Designing a minibinder against Haliotis D-dopachrome decarboxylase-B-like protein

The target is the D-dopachrome decarboxylase-B-like protein of Haliotis, or possibly one domain of it.

Target sequence: MPLCLLYTNLKDTEVPGDLEVTLAETIAKALGKPMQKMNVTIQSGLRMYRLESTAPTCFLQIHSIDVFDKERNPTYTQPIIDVLKNALNIDGNRIVIQYLPIHLHDVGLEKPS

Starting binder sequence: SLGPVAQEILRKVNKLRERAKGVKNKEIKDIVEDILDLAEIYLYERDSEKASKLLSKILRLHKKLHKVPTKDKYALEVKKEARDIVYELELS

Backbone model:
Amino acid sequence: MPLCLLYTNLKDTEVPGDLEVTLAETIAKALGKPMQKMNVTIQSGLRMYRLESTAPTCFLQIHSIDVFDKERNPTYTQPIIDVLKNALNIDGNRIVIQYLPIHLHDVGLEKPS
Amino acid sequence: SLGPVAQEILRKVNKLRERAKGVKNKEIKDIVEDILDLAEIYLYERDSEKASKLLSKILRLHKKLHKVPTKDKYALEVKKEARDIVYELELS
Repeated sequence: MPLCLLYTNLKDTEVPGDLEVTLAETIAKALGKPMQKMNVTIQSGLRMYRLESTAPTCFLQIHSIDVFDKERNPTYTQPIIDVLKNALNIDGNRIVIQYLPIHLHDVGLEKPS
Repeated sequence: SLGPVAQEILRKVNKLRERAKGVKNKEIKDIVEDILDLAEIYLYERDSEKASKLLSKILRLHKKLHKVPTKDKYALEVKKEARDIVYELELS
């Protein structure tokens, strides 16, 4: 189950209203995960610093099971950068993605009946 | 190829498929076997939309399985093991 956190110093009004859905779709396609298991949270209006500047930037954390390694991670990056670049109108060098492998025991859900 | 978590889930699927052969209640046995067959296909699926459809079908079959009553201890164990596999599919 991908658990995704997007942090930005853009104001909430500068973030497209459907970005959490668009980002979920992009990540699901990249990772080969079903949309019904996607989780995306966006935090806007944050204080952020990157490359000696407080100019517009974003930082995306993606927690997921089985999909992250040295060879596959670079293949995910550009499609996700492209979505964020276009949606937020920021330079690609102002976007950072962190891939965070997790285990089954790192995720808790209510058990099915 | 499957990642390590999917490989472990597949091992549980294969083990429960063998155990399900001993279930006397035909309805429980048939639903469990259907869940396990779909679970195996789901573990290998790389298309996000197809994976979503497979998981939805597995969840519907599990809901049906939950509603089938039994007093047989072995069938109850098999139902619980199937539920545990479905839970791990949702987590993964």

All structures and effects on binding described here are computer predictions, not measurements.

The first candidate changes binder leucine 91 to tyrosine and serine 92 to tryptophan. Leu91 rests against target Leu104, Val107 and Leu109, while Ser92 makes backbone hydrogen bonds to target Met1 and Lys33. The pair is predicted to be neutral, so the starting design remains the parent sequence. Trp92 reaches target Ile65 and hydrogen-bonds to Asp66, and binder Glu90 gains a salt bridge with target Lys37, but Tyr91 loses target Leu104 and Val107. Gains and losses may cancel.

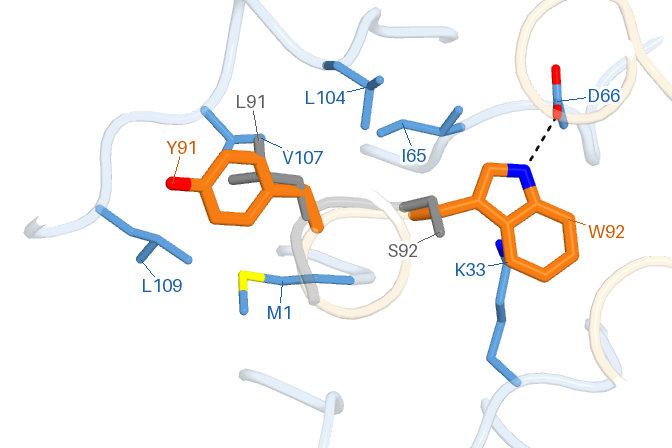
Leucine 91 to tyrosine and serine 92 to tryptophan, with old side chains gray, new ones orange, and target residues including Met1, Asp66 and Leu109 blue. The close-ups each come from a single predicted structure, whose polar contacts are dashed; a bond that most other predictions lack is treated as absent in the text.

Binder histidine 62, which lies against target Pro112, is next changed to glutamine. The candidate ranks about level with the parent sequence and is not kept. Gln62 leaves the proline and only grazes target Ser113, suggesting that the histidine's contact contributes little.

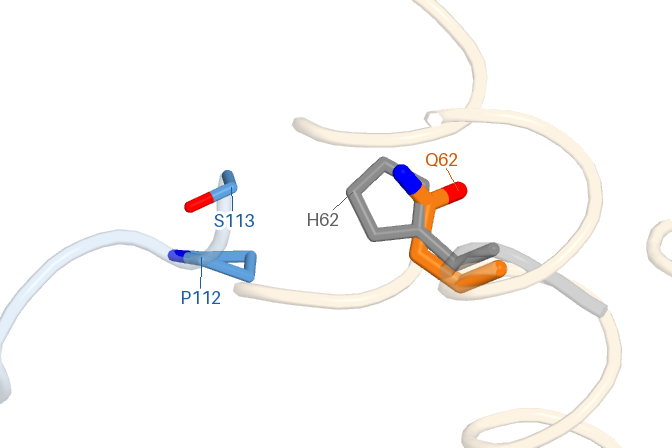
Histidine 62 to glutamine, beside target Pro112 and Ser113.

Changing glutamate 45 to tyrosine alters a binder loop residue that hardly reaches target Gly32. The substitution is predicted to be deleterious and is dropped. Tyr45 is just as marginal at the interface, so the contacts do not explain the result.

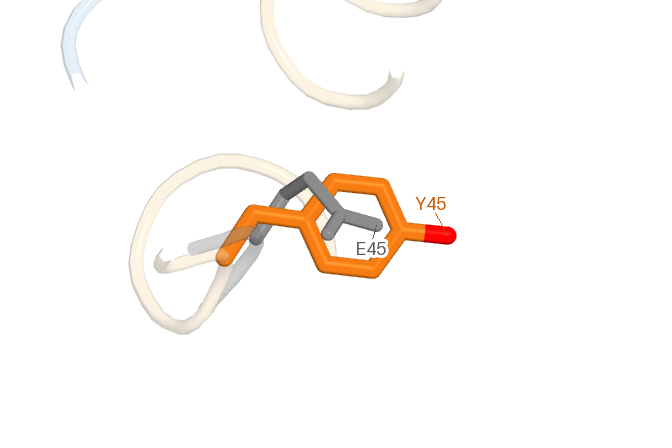
Glutamate 45 to tyrosine, with no target residue near enough to draw.

In the binder's third helix, alanine 51 to phenylalanine is combined with histidine 62 to tryptophan. The original residues sit against target Pro34 and Pro112, respectively. This candidate is expected to be a weaker binder. Both rings keep those proline contacts and Phe51 adds target Lys37, but binder Ser48, Ser52 and Leu55 lose contacts along target Lys33 to Gln36. The added bulk may unseat the helix, though neither substitution can be blamed alone.

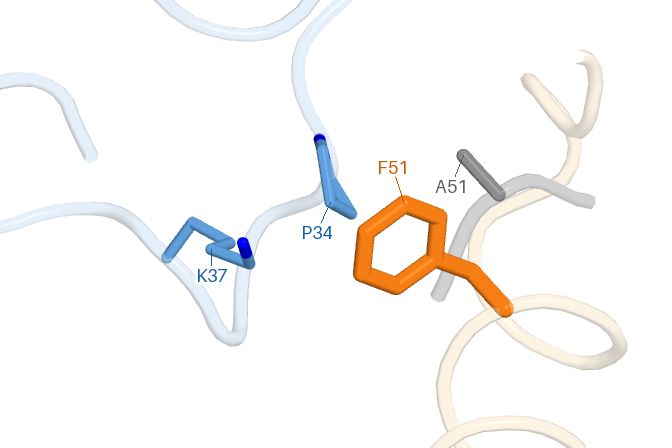
Alanine 51 to phenylalanine, near target Pro34 and Lys37.

Another candidate takes binder tyrosine 42 to arginine and serine 52 to glutamine. Both old residues touch target Pro34, with Tyr42 hydrogen-bonding to target Lys37 and Ser52 to target Gln36. The combination ranks lower. Arg42 puts a positive charge near the target's positive Lys37, and Gln52 touches Gln36 without the hydrogen bond. Binder Leu55 also comes away from both target residues. Charge repulsion and a poorer fit could each contribute.

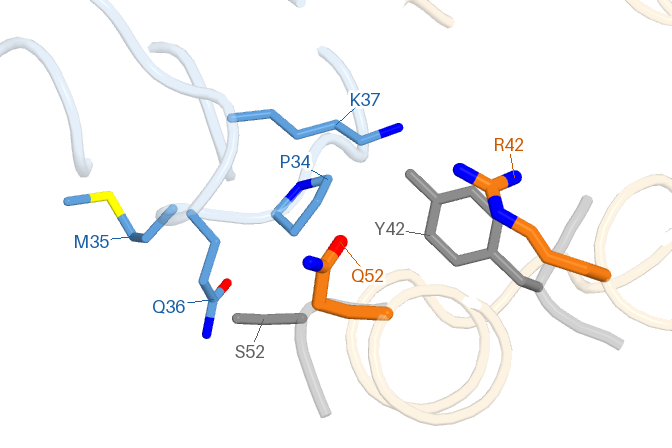
Tyrosine 42 to arginine and serine 52 to glutamine, along target Pro34 to Lys37.

At the binder's C-terminus, leucine 89 to valine comes with serine 92 to glutamine. The old residues bond through their backbones, Leu89 to target Lys37 and Ser92 to target Met1 and Lys33. The pair is computed to be favorable, and this candidate becomes the parent sequence. Gln92 keeps the backbone bonds, and its longer, polar side chain hydrogen-bonds to target Asp66. Val89 has no stable target contact, and target Lys37 trades its hydrogen bond with binder Tyr42 for a salt bridge with binder Glu90. Reaching Asp66 may help, but the Trp92 candidate does so with no net gain, and the valine's share is unknown.

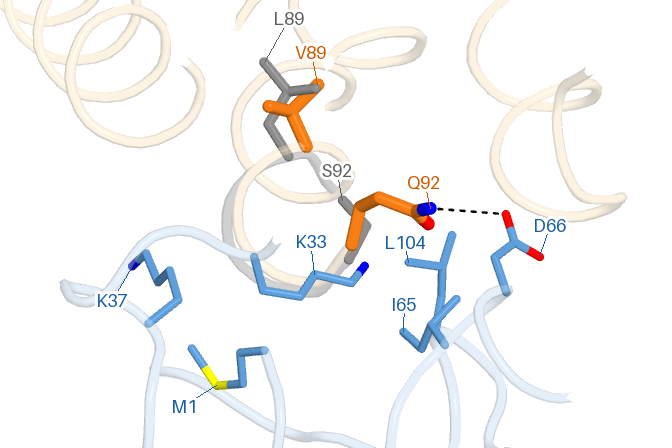
Leucine 89 to valine and serine 92 to glutamine, with target Met1, Lys33, Lys37 and Asp66.

On this new background, binder alanine 6 goes to leucine and tyrosine 87 to methionine. The Ala6 backbone bonds to target Asp66, while Tyr87 lies along target Leu109, Lys111 and Pro112 and hydrogen-bonds to the Leu109 backbone. The result is expected to be a much weaker binder. Met87, lacking the ring and hydroxyl, loses Leu109 altogether. Leu6 now presses against Asp66, which loses its hydrogen bond with binder Gln92. Either disruption could account for the large drop.

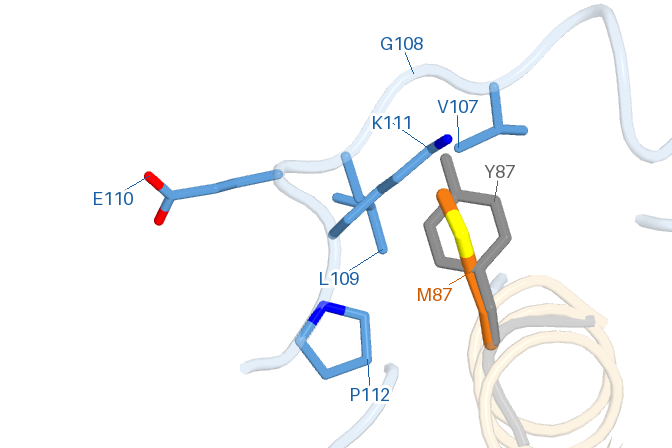
Tyrosine 87 to methionine, alongside target Val107 to Pro112.

The next candidate changes binder alanine 51 to valine and leucine 55 to tryptophan. Both originals touch target Pro34, and Leu55 also covers target Gln36 and Lys37. The change is computed to be unfavorable. Val51 stays on the proline, but Trp55 and binder Tyr42 lose it, and the binder's Glu90 salt bridge breaks. Although new hydrogen bonds form nearby, larger side chains again seem to fit this target loop poorly.

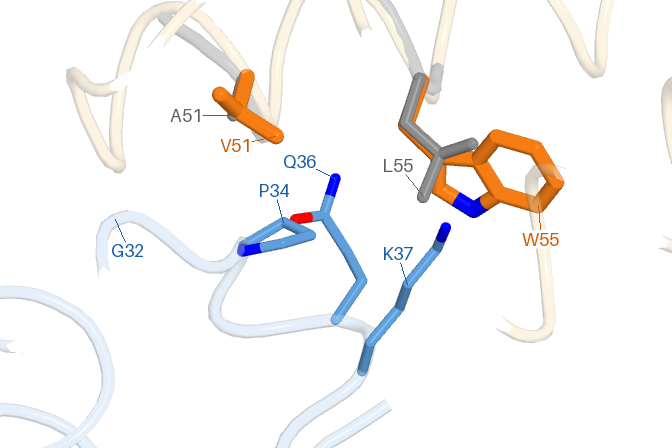
Alanine 51 to valine and leucine 55 to tryptophan, facing target Pro34, Gln36 and Lys37.

Binder proline 4, in only faint contact with target Asp66, is changed to lysine. The predicted effect is neutral, and the proline stays. Lys4 bonds to Asp66 through its backbone, plausibly using the amide hydrogen that proline lacks, but its charged side chain forms no salt bridge.

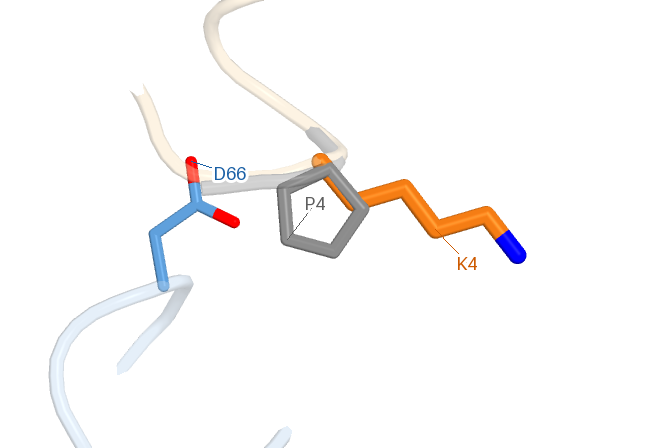
Proline 4 to lysine, next to target Asp66.

Glutamate 45 to leucine and arginine 46 to aspartate alter binder loop residues that merely brush target Gly32. The ranking is essentially unchanged, and the parent sequence stands. Both replacements remain at the fringe of the interface, which may be why the altered charges are tolerated.

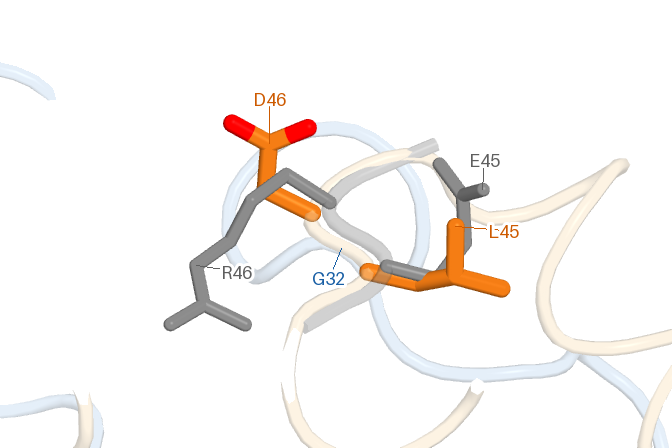
Glutamate 45 to leucine and arginine 46 to aspartate, near target Gly32.

Binder glutamate 90, the salt-bridge partner of target Lys37, is then changed to leucine. This is predicted to be neutral and is not adopted. Leu90 scarcely meets the target, but Lys37 picks up hydrogen bonds to binder Tyr42 and the Val89 backbone. These alternative partners may make up for the salt bridge.

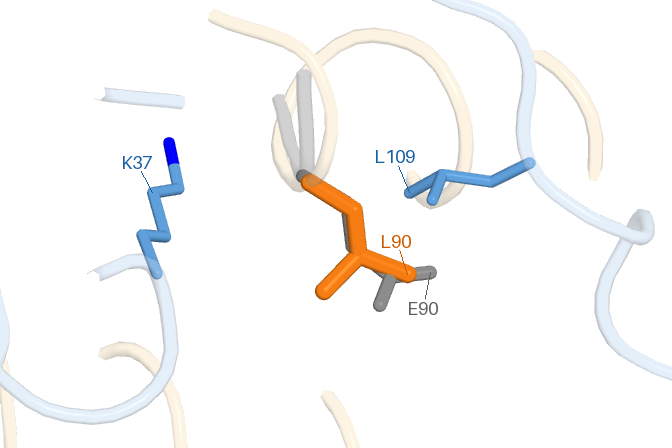
Glutamate 90 to leucine, with target Lys37 and Leu109.

In the binder's first helix, valine 5 is changed to alanine. Val5 contacts target Ile65, Asp66 and Leu104, and its backbone bonds to Asp66. The substitution is predicted to be beneficial and joins the parent sequence. Ala5 keeps the backbone bond and the Leu104 contact while giving up the other packing, and binder Glu88 also leaves Leu104. No new contact explains the gain. Alanine may relieve crowding, or its greater preference for helices may steady this end of the binder.

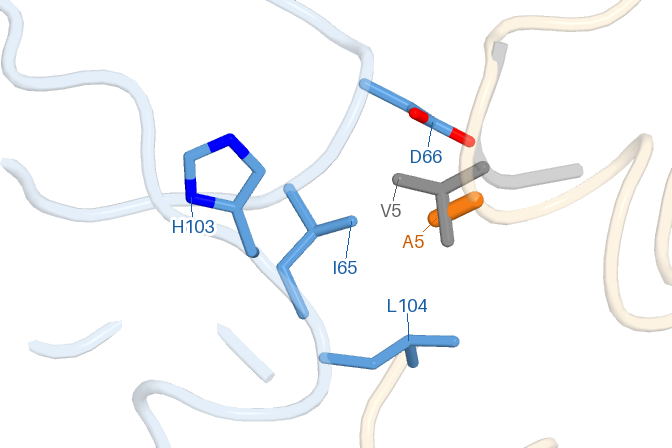
Valine 5 to alanine, among target Ile65, Asp66, His103 and Leu104.

Binder isoleucine 9 to valine is then paired with arginine 83 to histidine. Ile9 leans on target Leu104 and Arg83 on target Pro112. This candidate ranks lower than the updated parent sequence. Both shorter side chains all but lose their partners, and binder Gln92 loses its side-chain hydrogen bonds to target Lys33 and Asp66. Reduced reach is a plausible cause, as is the indirect effect on Gln92.

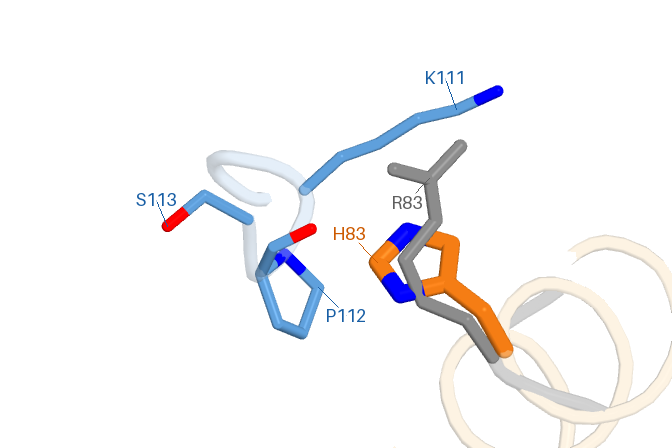
Arginine 83 to histidine, near target Lys111, Pro112 and Ser113.

A single substitution, arginine 83 to glutamine, revisits that binder contact with target Pro112. It is computed to make little difference, so arginine is retained. Gln83 hydrogen-bonds to the Pro112 backbone, which may replace the lost packing. A positive charge appears unnecessary here.

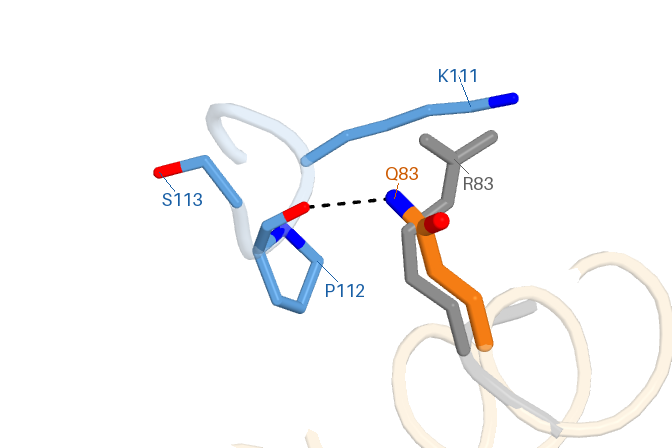
Arginine 83 to glutamine, near target Lys111, Pro112 and Ser113.

Binder proline 4 to isoleucine is tried with arginine 46 to alanine. The old residues only skim target Asp66 and Gly32, respectively. Together the substitutions are predicted to be deleterious. Ile4 gains the same backbone bond to Asp66 as Lys4, and Ala46 stays peripheral. Binder Gln92 loses its side-chain bond to target Lys33, which may matter, but the local contacts offer no clear explanation.

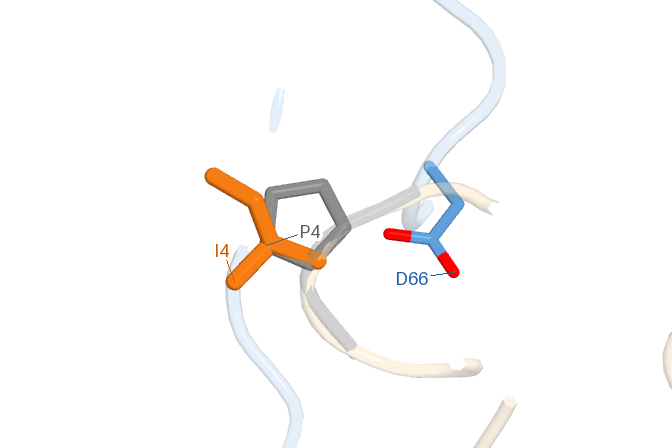
Proline 4 to isoleucine, next to target Asp66.

Serine 52 to glycine is combined with histidine 62 to glutamine. Binder Ser52 touches target Pro34 and bonds to target Gln36 through both side chain and backbone, while His62 meets target Pro112. The candidate ranks about the same and is not carried forward. Gly52 keeps only the backbone bond, and Gln62 makes little contact. Target Lys37 exchanges its salt bridge for hydrogen bonds to binder Tyr42, Val89 and Glu90, possibly offsetting the losses.

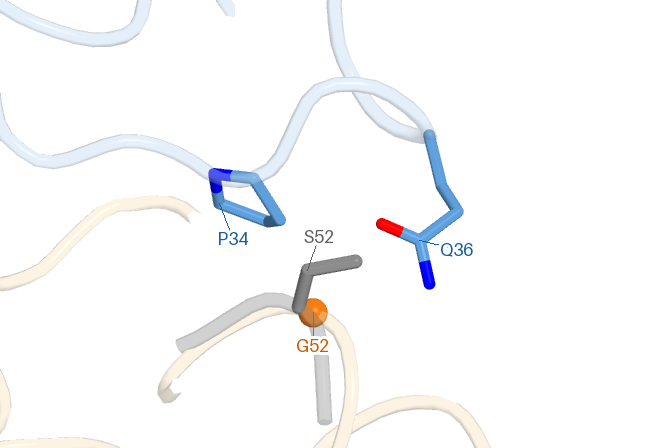
Serine 52 to glycine, beside target Pro34 and Gln36.

The best design overall carries valine 5 to alanine, leucine 89 to valine and serine 92 to glutamine. It is expected to be a stronger binder than the starting design, and its interface is predicted with confidence.

Final binder sequence: SLGPAAQEILRKVNKLRERAKGVKNKEIKDIVEDILDLAEIYLYERDSEKASKLLSKILRLHKKLHKVPTKDKYALEVKKEARDIVYEVELQ

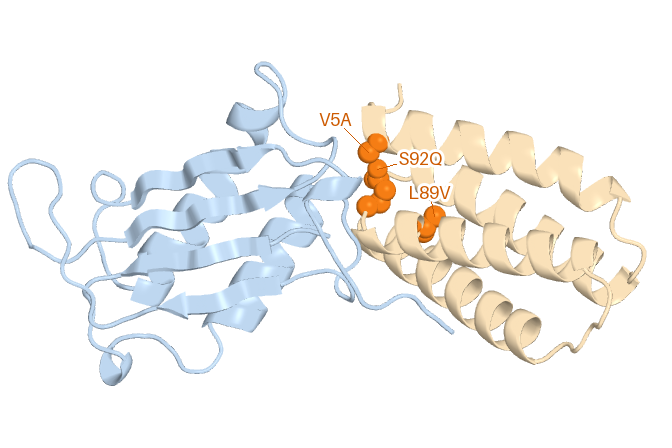
The final complex, with the target pale blue, the binder pale orange and the substituted side chains as orange spheres.

The predictions favor a binder that fits closely against this target's loops with mostly modest side chains. Around target Asp66, they favor alanines at binder positions 5 and 6, bonding through their backbones, and a polar Gln92, tested together with Val89, that also engages target Met1 and Lys33. Aliphatic Ile9 and Leu91 on the binder cover the hydrophobic patch around target Leu104, while binder Tyr87 offers a ring and a hydroxyl to target Leu109. Around target Pro34, the preferred binder residues are Tyr42, small side chains at 48, 51 and 52, and Leu55.

Binder positions 62 and 83 accept glutamine, and the Glu90 salt bridge appears replaceable. The warnings come mostly from paired substitutions, so individual blame is uncertain, but the predictions argue against extra bulk at binder positions 51, 52 and 55, a positive charge beside target Lys37, shortening Ile9 and Arg83 together, and especially enlarging Ala6 while giving up Tyr87.